The target is a phosphopantetheine-binding protein from Actinomycetes.

Target sequence: MTNGAVQGVSAIPGERELRLLLAAPLELAEPAELDADANLVLLGLSSLEIMRMVGRWNKAGIPADFEALIEVPTLRAWVTYFAGLETSR

Starting antibody Fv, numbered sequentially along each chain: VH: QVQLVQSGAEVKKPGSSVKVSCKASGGTLSDYFVSWVRQAPGQGLEYLGYIIFELSIPNYNEKFKGRVTITADKSTSTAYMELSSLRSEDTAVYYCARPLPPSEGGGPRSYVWGQGTMVTVSS VL: DVVMTQSPLSLPVTLGQPASISCRSSQSLLDSYGNLRLNWFQQRPGQSPRRLIYKGSNRVSGVPDRFSGSGSGTDFTLKISRVEAEDVGVYYCMQRLDNPRTFGQGTKLEIK

Co-folded model of the target and the binder:
């Protein structure tokens, strides 16, 4: 399954995919070392960057909600959030 | 230890395309994003975009959207940047760069850079 | 796009003397959490660029402490306390508040 796949079937992002997606906006040299409970916004993730991620997910058919993601902006919370989307779809 | 080796210089006619490669040796690209930057002769740096290598998800500078394509080939640990509809102002040195983590001798915000690829567009 | 404007564009300096390079952005680079989304790069003649400073004032590992960055809002400064021959090259500021990331036009530092 490809992320943003041309075939129209999109995988819900897991922890590894989220770590990779966060690396560029957070300028992380070591994405595997991102503390899952660290506040992503305090680490420097801007609201614009989150909105772009949400937009890409929505275009790919993943109904990500900006307000849900900023409520608890941590990797752990996001992993749980997306896992819940998979079970409700 | 990790090196990014780019493809050789290219001379192109206006209207054609160029595809520059960036291959990792002594390390991998799969845990990283790969950035592309260019520098026209006597000019400053200009950011083209990046690709999240493992996911093959690119992000582009809007100025180049529609002309630039950034891709990843996991089997060869190679990232590519293709620029189409070339113009004389696309003459530049093109660089790729990848983060260099502490485990590879780097640190916060450290990058390893490719050697650069000169692309000349002349009529 | 966020426009980055550097001055001076050419900076001749006597060895051992300080140097100061200015950069101005078309909008504030201070995010809502107090992080300055501003980097400085150095490109020595014939070499690939390297990052010197991130978040306005933090030196990248291996960068000499004679380099320092400062500023707030839209005005930023890179200082070299004592210029050495190896400091010859072009210096760029870059913003990463918004995509695309954009660079200033560069400041060429030369020895008189």

All structures and binding effects described here are computed predictions, not measurements.

The first design makes heavy F33->Y in CDR-H1, where the phenylalanine rests against target A23 and A24. The sequence containing this mutation is predicted to bind more tightly than the start, and it becomes the current lead. Tyrosine covers the same helical alanines. Its hydroxyl may suit the polar surroundings of this small hydrophobic patch, although no new contact accounts for the gain.

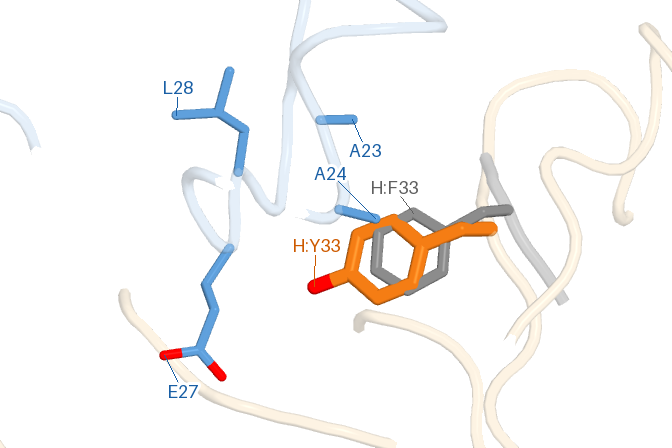
Heavy F33->Y beside target A23, A24, E27 and L28, with the old side chain in gray, the new one in orange and target residues in blue. Dashes in these pictures mark polar contacts in a single prediction; the discussion ignores those that don't recur across predictions.

Heavy I52->F and heavy P99->V are made together. In CDR-H2, I52 lies against target L20 and L21, while P99 in CDR-H3 meets target A29. Predicted binding goes down sharply, and both mutations are dropped. The complex cannot be modelled reliably, so the new contacts are unknown. Phenylalanine may crowd the leucines, or losing the proline may reshape CDR-H3; the design does not separate these possibilities.

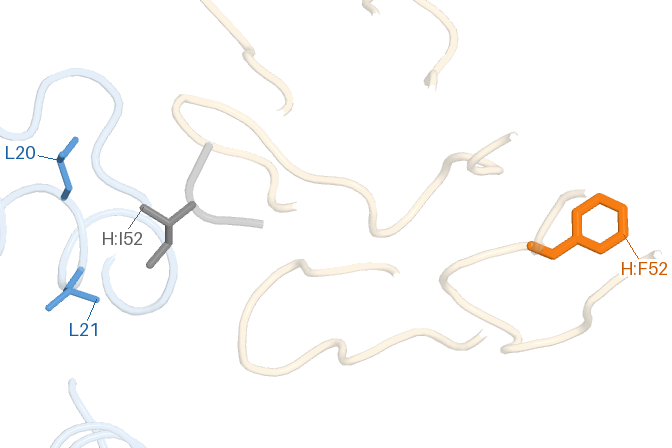
Heavy I52->F near target L20 and L21, with the variant superimposed on the earlier design's pose.

The next design pairs heavy P102->Y with heavy R109->N, both in CDR-H3. The proline contacts target E30, and the arginine lies along target E27 and forms a salt bridge with it. If these mutations were made, binding would be expected to suffer, so the current lead stands. Y102 only grazes target E30 and N109 only grazes target E27, while light Y33 picks up target L43. Reduced contact with the acidic loop is a plausible cause, but neither mutation can be blamed alone.

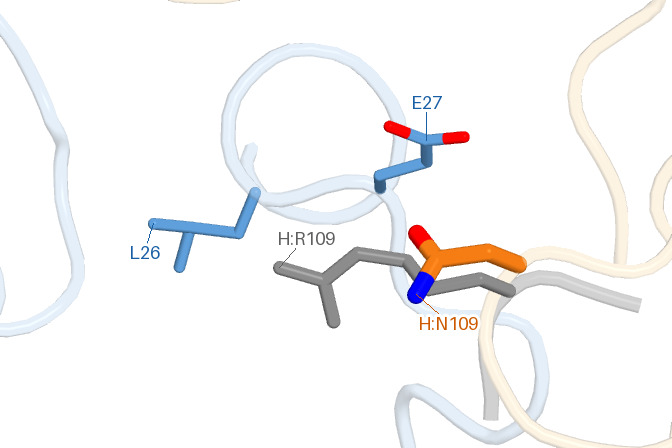
Heavy R109->N with target L26 and E27.

Light N99->S shortens a CDR-L3 residue that makes only marginal contact with target R52. The resulting sequence is predicted to bind about as tightly as the current lead and is not retained. Serine is likewise at the limit of contact with the arginine, which suggests that either small polar side chain contributes little in this setting.

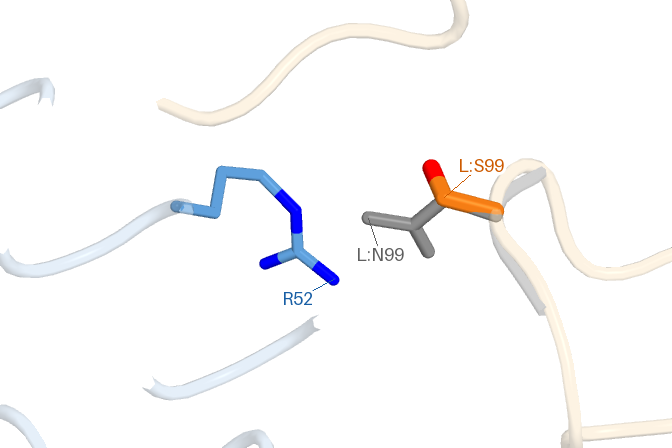
Light N99->S near target R52, with the old binder superimposed on the new pose.

Heavy Y33->L replaces the CDR-H1 ring that covers target A23 and A24. Computed binding falls steeply, and the tyrosine stays. No dependable pose emerges for the leucine variant. Because phenylalanine and tyrosine both sit against these alanines, the likely requirement is a broad, flat ring, which a branched aliphatic side chain cannot imitate.

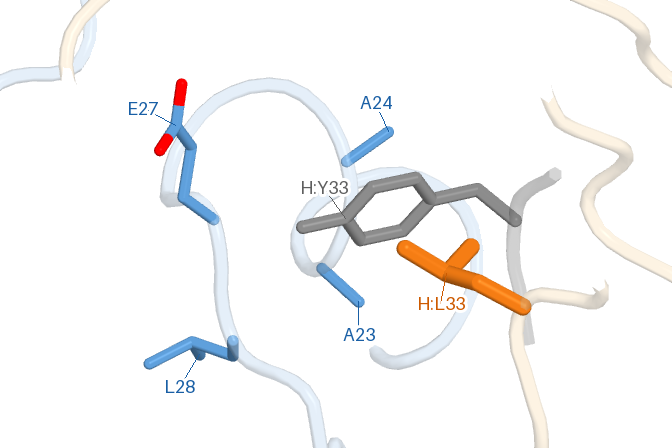
Heavy Y33->L with target A23, A24, E27 and L28.

Heavy E54->L in CDR-H2 is combined with light N35->F in CDR-L1. The glutamate leans on target L20, and the asparagine just reaches target L42. Were this pair introduced, the prediction is that binding would be compromised, and it is set aside. Heavy L54 keeps the contact with target L20, and light F35 settles against target L42. These apparently suitable hydrophobic pairings do not explain the loss, which could come from either mutation.

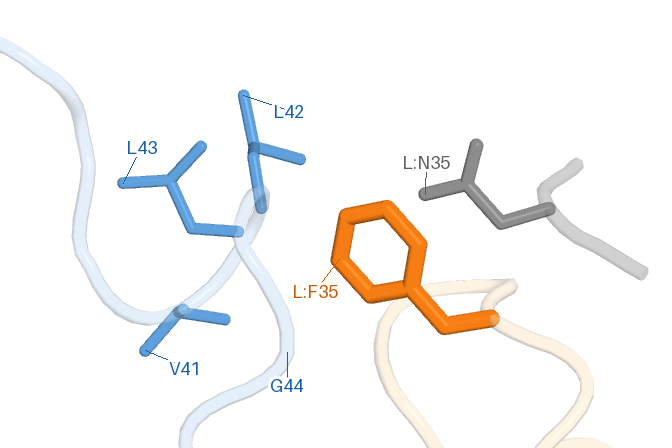
Light N35->F beside target V41, L42, L43 and G44.

Another design joins heavy P101->N in CDR-H3 to light Y33->L in CDR-L1. The proline sits against target A29 and E30, and the tyrosine against target V41. The sequence containing both is predicted to bind more loosely and is not carried forward. Heavy N101 keeps target E30 but loses A29, whereas light L33 spreads over target V41, L42 and L43. The wider reach of leucine may fail to offset the loss of the rigid proline, the aromatic ring or both.

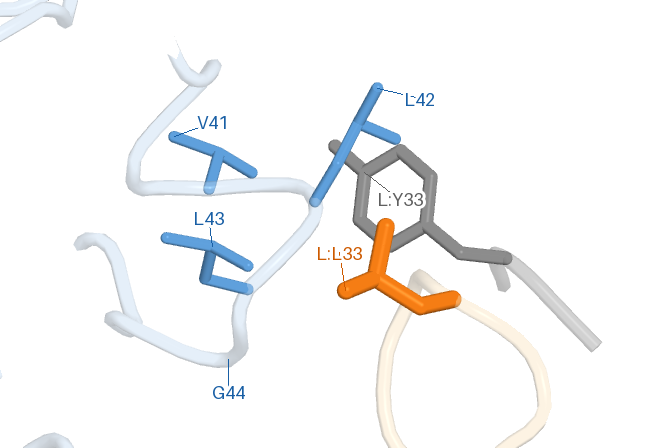
Light Y33->L beside target V41, L42, L43 and G44.

Heavy L100->W enlarges a CDR-H3 residue that only brushes target A29. Modelled binding essentially stays put, and the current lead keeps its leucine. Tryptophan makes the same glancing contact, so its extra bulk is probably directed away from the target.

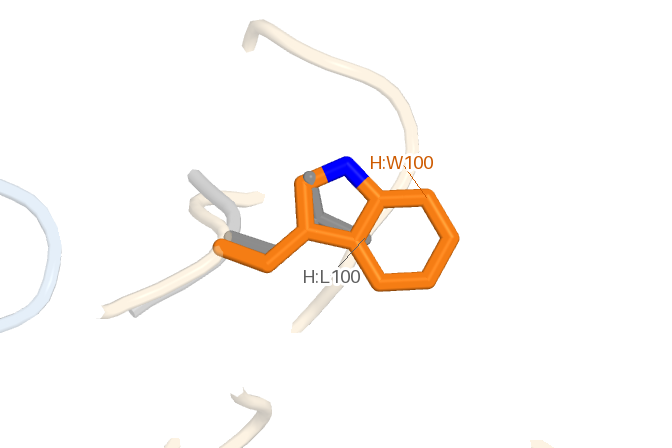
Heavy L100->W, with no target residue near enough to be drawn.

Heavy Y111->R replaces a CDR-H3 tyrosine that hydrogen bonds to target E27. If this mutation were made, binding would be expected to remain much the same, and it is not adopted. Despite its complementary charge, arginine forms no lasting contact with the target. The glutamate already has arginine partners in the antibody and may have little use for another.

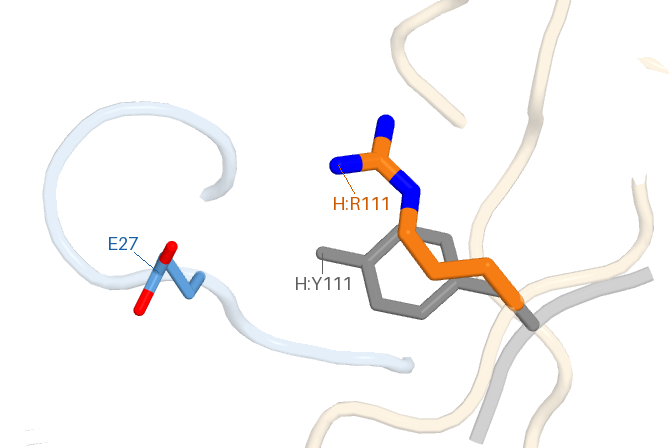
Heavy Y111->R near target E27.

At the same position, heavy Y111->F keeps the ring and removes the hydroxyl available to target E27. This sequence is predicted to bind with roughly unchanged tightness, so tyrosine remains. Phenylalanine has no persistent target contact. Taken with the arginine variant, this suggests that the hydrogen bond adds little, perhaps because water can replace it.

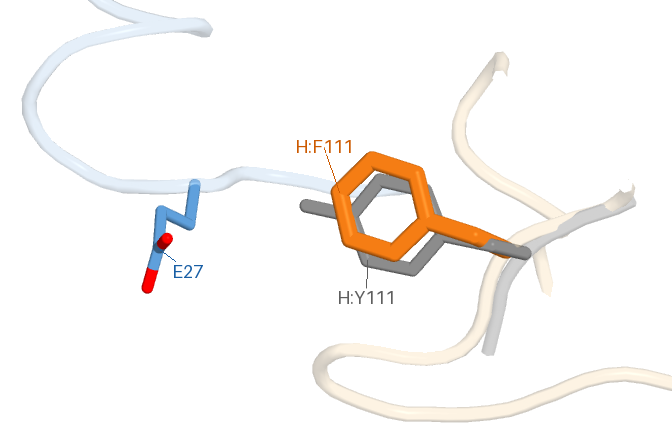
Heavy Y111->F near target E27.

Heavy R109->G removes the CDR-H3 side chain that lies against target E27 and pairs with its charge. Computed binding holds about level, and the current lead is unchanged. Glycine makes no sustained contact, while light N99 comes to rest on target R52. The salt bridge seems dispensable or is compensated elsewhere. The earlier loss with heavy P102->Y and R109->N may therefore reflect the change at 102, or asparagine itself, more than the missing arginine.

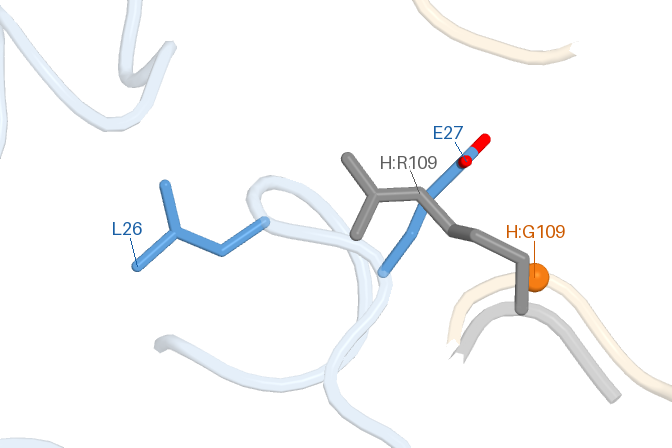
Heavy R109->G with target L26 and E27.

Heavy P101->E changes the CDR-H3 proline that contacts target A29 and E30. Making this mutation would, by prediction, compromise binding, and the proline is kept. Glutamate touches the same residues but brings its negative charge close to target E30. Repulsion is a likely cause. Loss of loop rigidity may also contribute, which would fit the earlier design containing heavy P101->N.

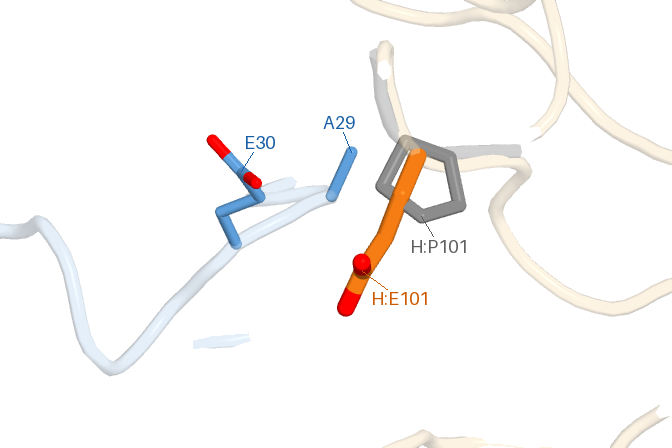
Heavy P101->E beside target A29 and E30.

Light R37->F alters a CDR-L1 arginine that, in the current lead, only skims target G44. The sequence containing it is predicted to bind more tightly and becomes the current lead. Phenylalanine lies against G44. Because glycine has no side chain, it leaves the backbone exposed, and a flat ring probably covers that surface better than a flexible, charged arginine does.

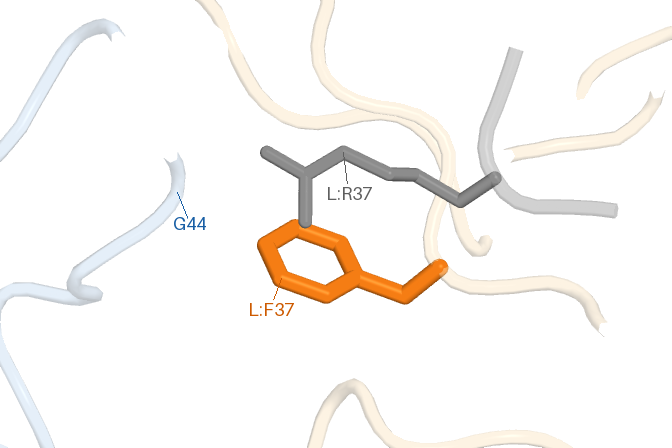
Light R37->F beside target G44.

Heavy I52->V trims one carbon from the CDR-H2 residue that meets target L20 and L21. Predicted binding goes up, and valine is carried forward in the current lead. It retains L20 and gives up L21, so added contact is not the explanation. A smaller side chain may let the loop seat more comfortably on the target helix, consistent with the poor showing of the design containing heavy I52->F.

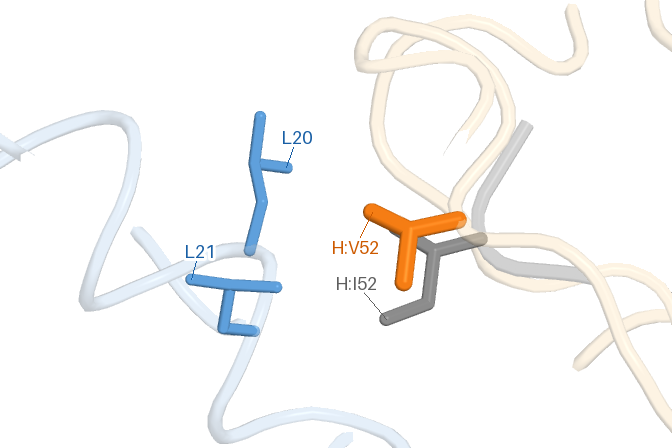
Heavy I52->V beside target L20 and L21.

Heavy Y32->T in CDR-H1 is made together with light N99->S in CDR-L3. The tyrosine scarcely reaches target A29, and the asparagine now rests against target R52. If both mutations were made, binding would be expected to improve, and this design becomes the current lead. Heavy T32 has no stable target contact, and light S99 stays against R52. Elsewhere, heavy I57 loses its contact with target R56, and hydrogen bonds disappear between the heavy P58 backbone and target R56 and between heavy R109 and the target L26 backbone. These changes do not explain the gain. Light N99->S was neutral alone, which hints at a role for heavy T32, but that comparison used an earlier lead.

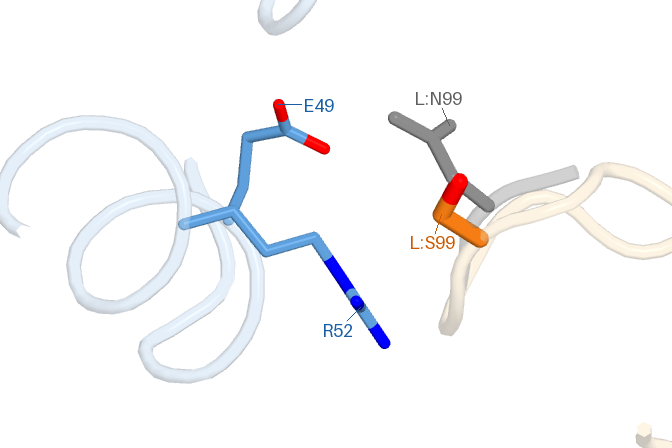
Light N99->S with target E49 and R52.

Light D31->V replaces a CDR-L1 aspartate that has no regular contact with the target. The sequence containing it is predicted to bind more loosely and is dropped. Valine also stays clear of the target, although light N35 gains a hydrogen bond to the target L42 backbone. The contacts leave the loss unexplained; aspartate may help to maintain the shape of its own loop.

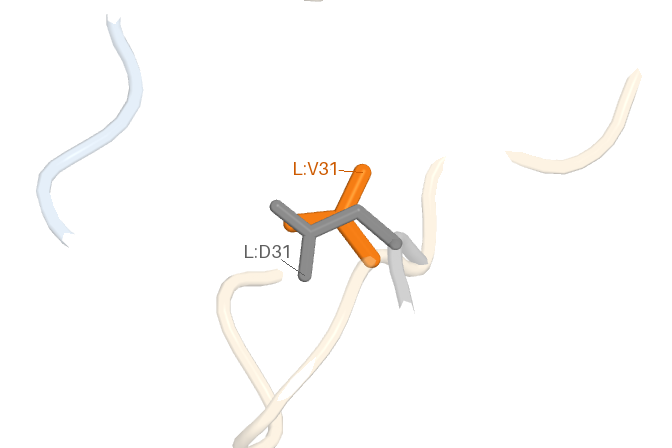
Light D31->V, with the old binder superimposed on the new pose and no target residue near enough to be drawn.

Light D31->Y puts a large aromatic side chain in place of the same noncontacting aspartate. Modelled binding goes down, and the aspartate is retained. Tyrosine reaches target S46 and hydrogen bonds to the target S47 backbone. However, light N35 loses its hydrogen bond to the target V41 backbone, light D98 leaves target L48, and light R101 loses its salt bridge with target E27. Both substitutions are consistent with light D31 helping indirectly to position the light chain loops.

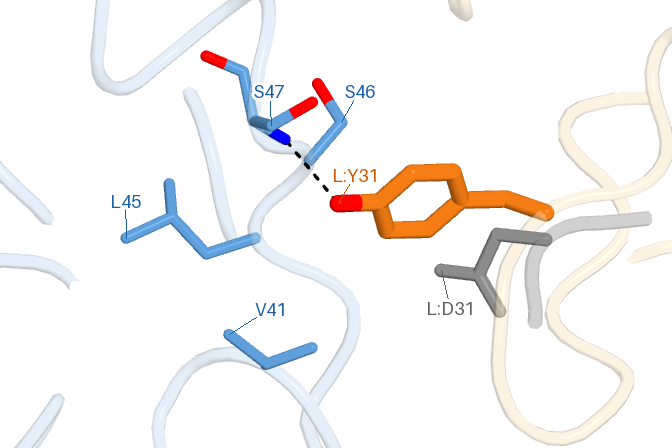
Light D31->Y with target V41, L45, S46 and S47.

The best design overall carries heavy Y32->T, F33->Y and I52->V with light R37->F and N99->S. It is predicted to bind far better than the start, and its interface is modelled with confidence.

Final sequence: VH: QVQLVQSGAEVKKPGSSVKVSCKASGGTLSDTYVSWVRQAPGQGLEYLGYIVFELSIPNYNEKFKGRVTITADKSTSTAYMELSSLRSEDTAVYYCARPLPPSEGGGPRSYVWGQGTMVTVSS VL: DVVMTQSPLSLPVTLGQPASISCRSSQSLLDSYGNLFLNWFQQRPGQSPRRLIYKGSNRVSGVPDRFSGSGSGTDFTLKISRVEAEDVGVYYCMQRLDSPRTFGQGTKLEIK

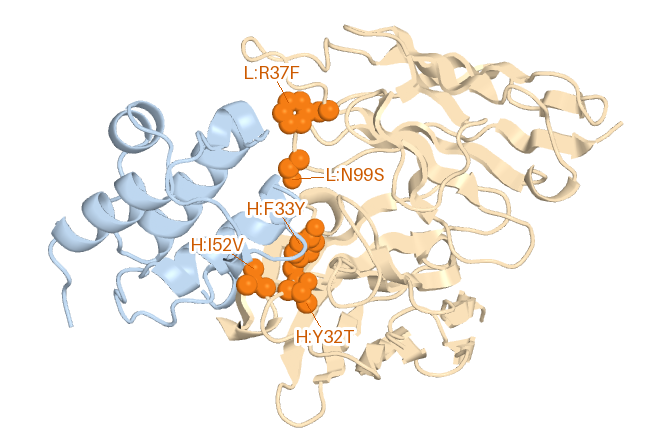
The whole final complex, with the target in pale blue, the binder in pale orange and side chains that differ from the start as orange spheres.

Against this target, the predictions favor a closely fitted, largely hydrophobic heavy chain surface over the helix bearing target L20, L21, A23 and A24. Heavy position 33 needs an aromatic ring, with tyrosine preferred, and heavy position 52 does best with a compact valine. Heavy Y50, E54, L55 and I57 complete this patch, and heavy D31 pairs with target R16. Along target A29 and E30, the favored designs keep heavy P99, P101 and P102, although only P101 is tested alone. Heavy T32 and light S99 are favored as a pair, for no evident structural reason.

Target E27 is met by positive charge from light R51, R96 and R101 and from heavy R109. The light chain arginines are not varied, whereas heavy R109 and the hydrogen bond from heavy Y111 can each be lost with little predicted effect. Elsewhere on the light chain, the predictions favor phenylalanine at 37 over target G44 and S46, alongside light Y33 and N35 at target V41 and a salt bridge from light D98 to target R52.

The predictions argue against leucine at heavy 33, an acidic side chain next to target E30, hydrophobic or aromatic replacements for light D31 and, less certainly, extra bulk at heavy 52. Added contact alone is a poor guide, since several designs that reach new target residues are predicted to bind more weakly.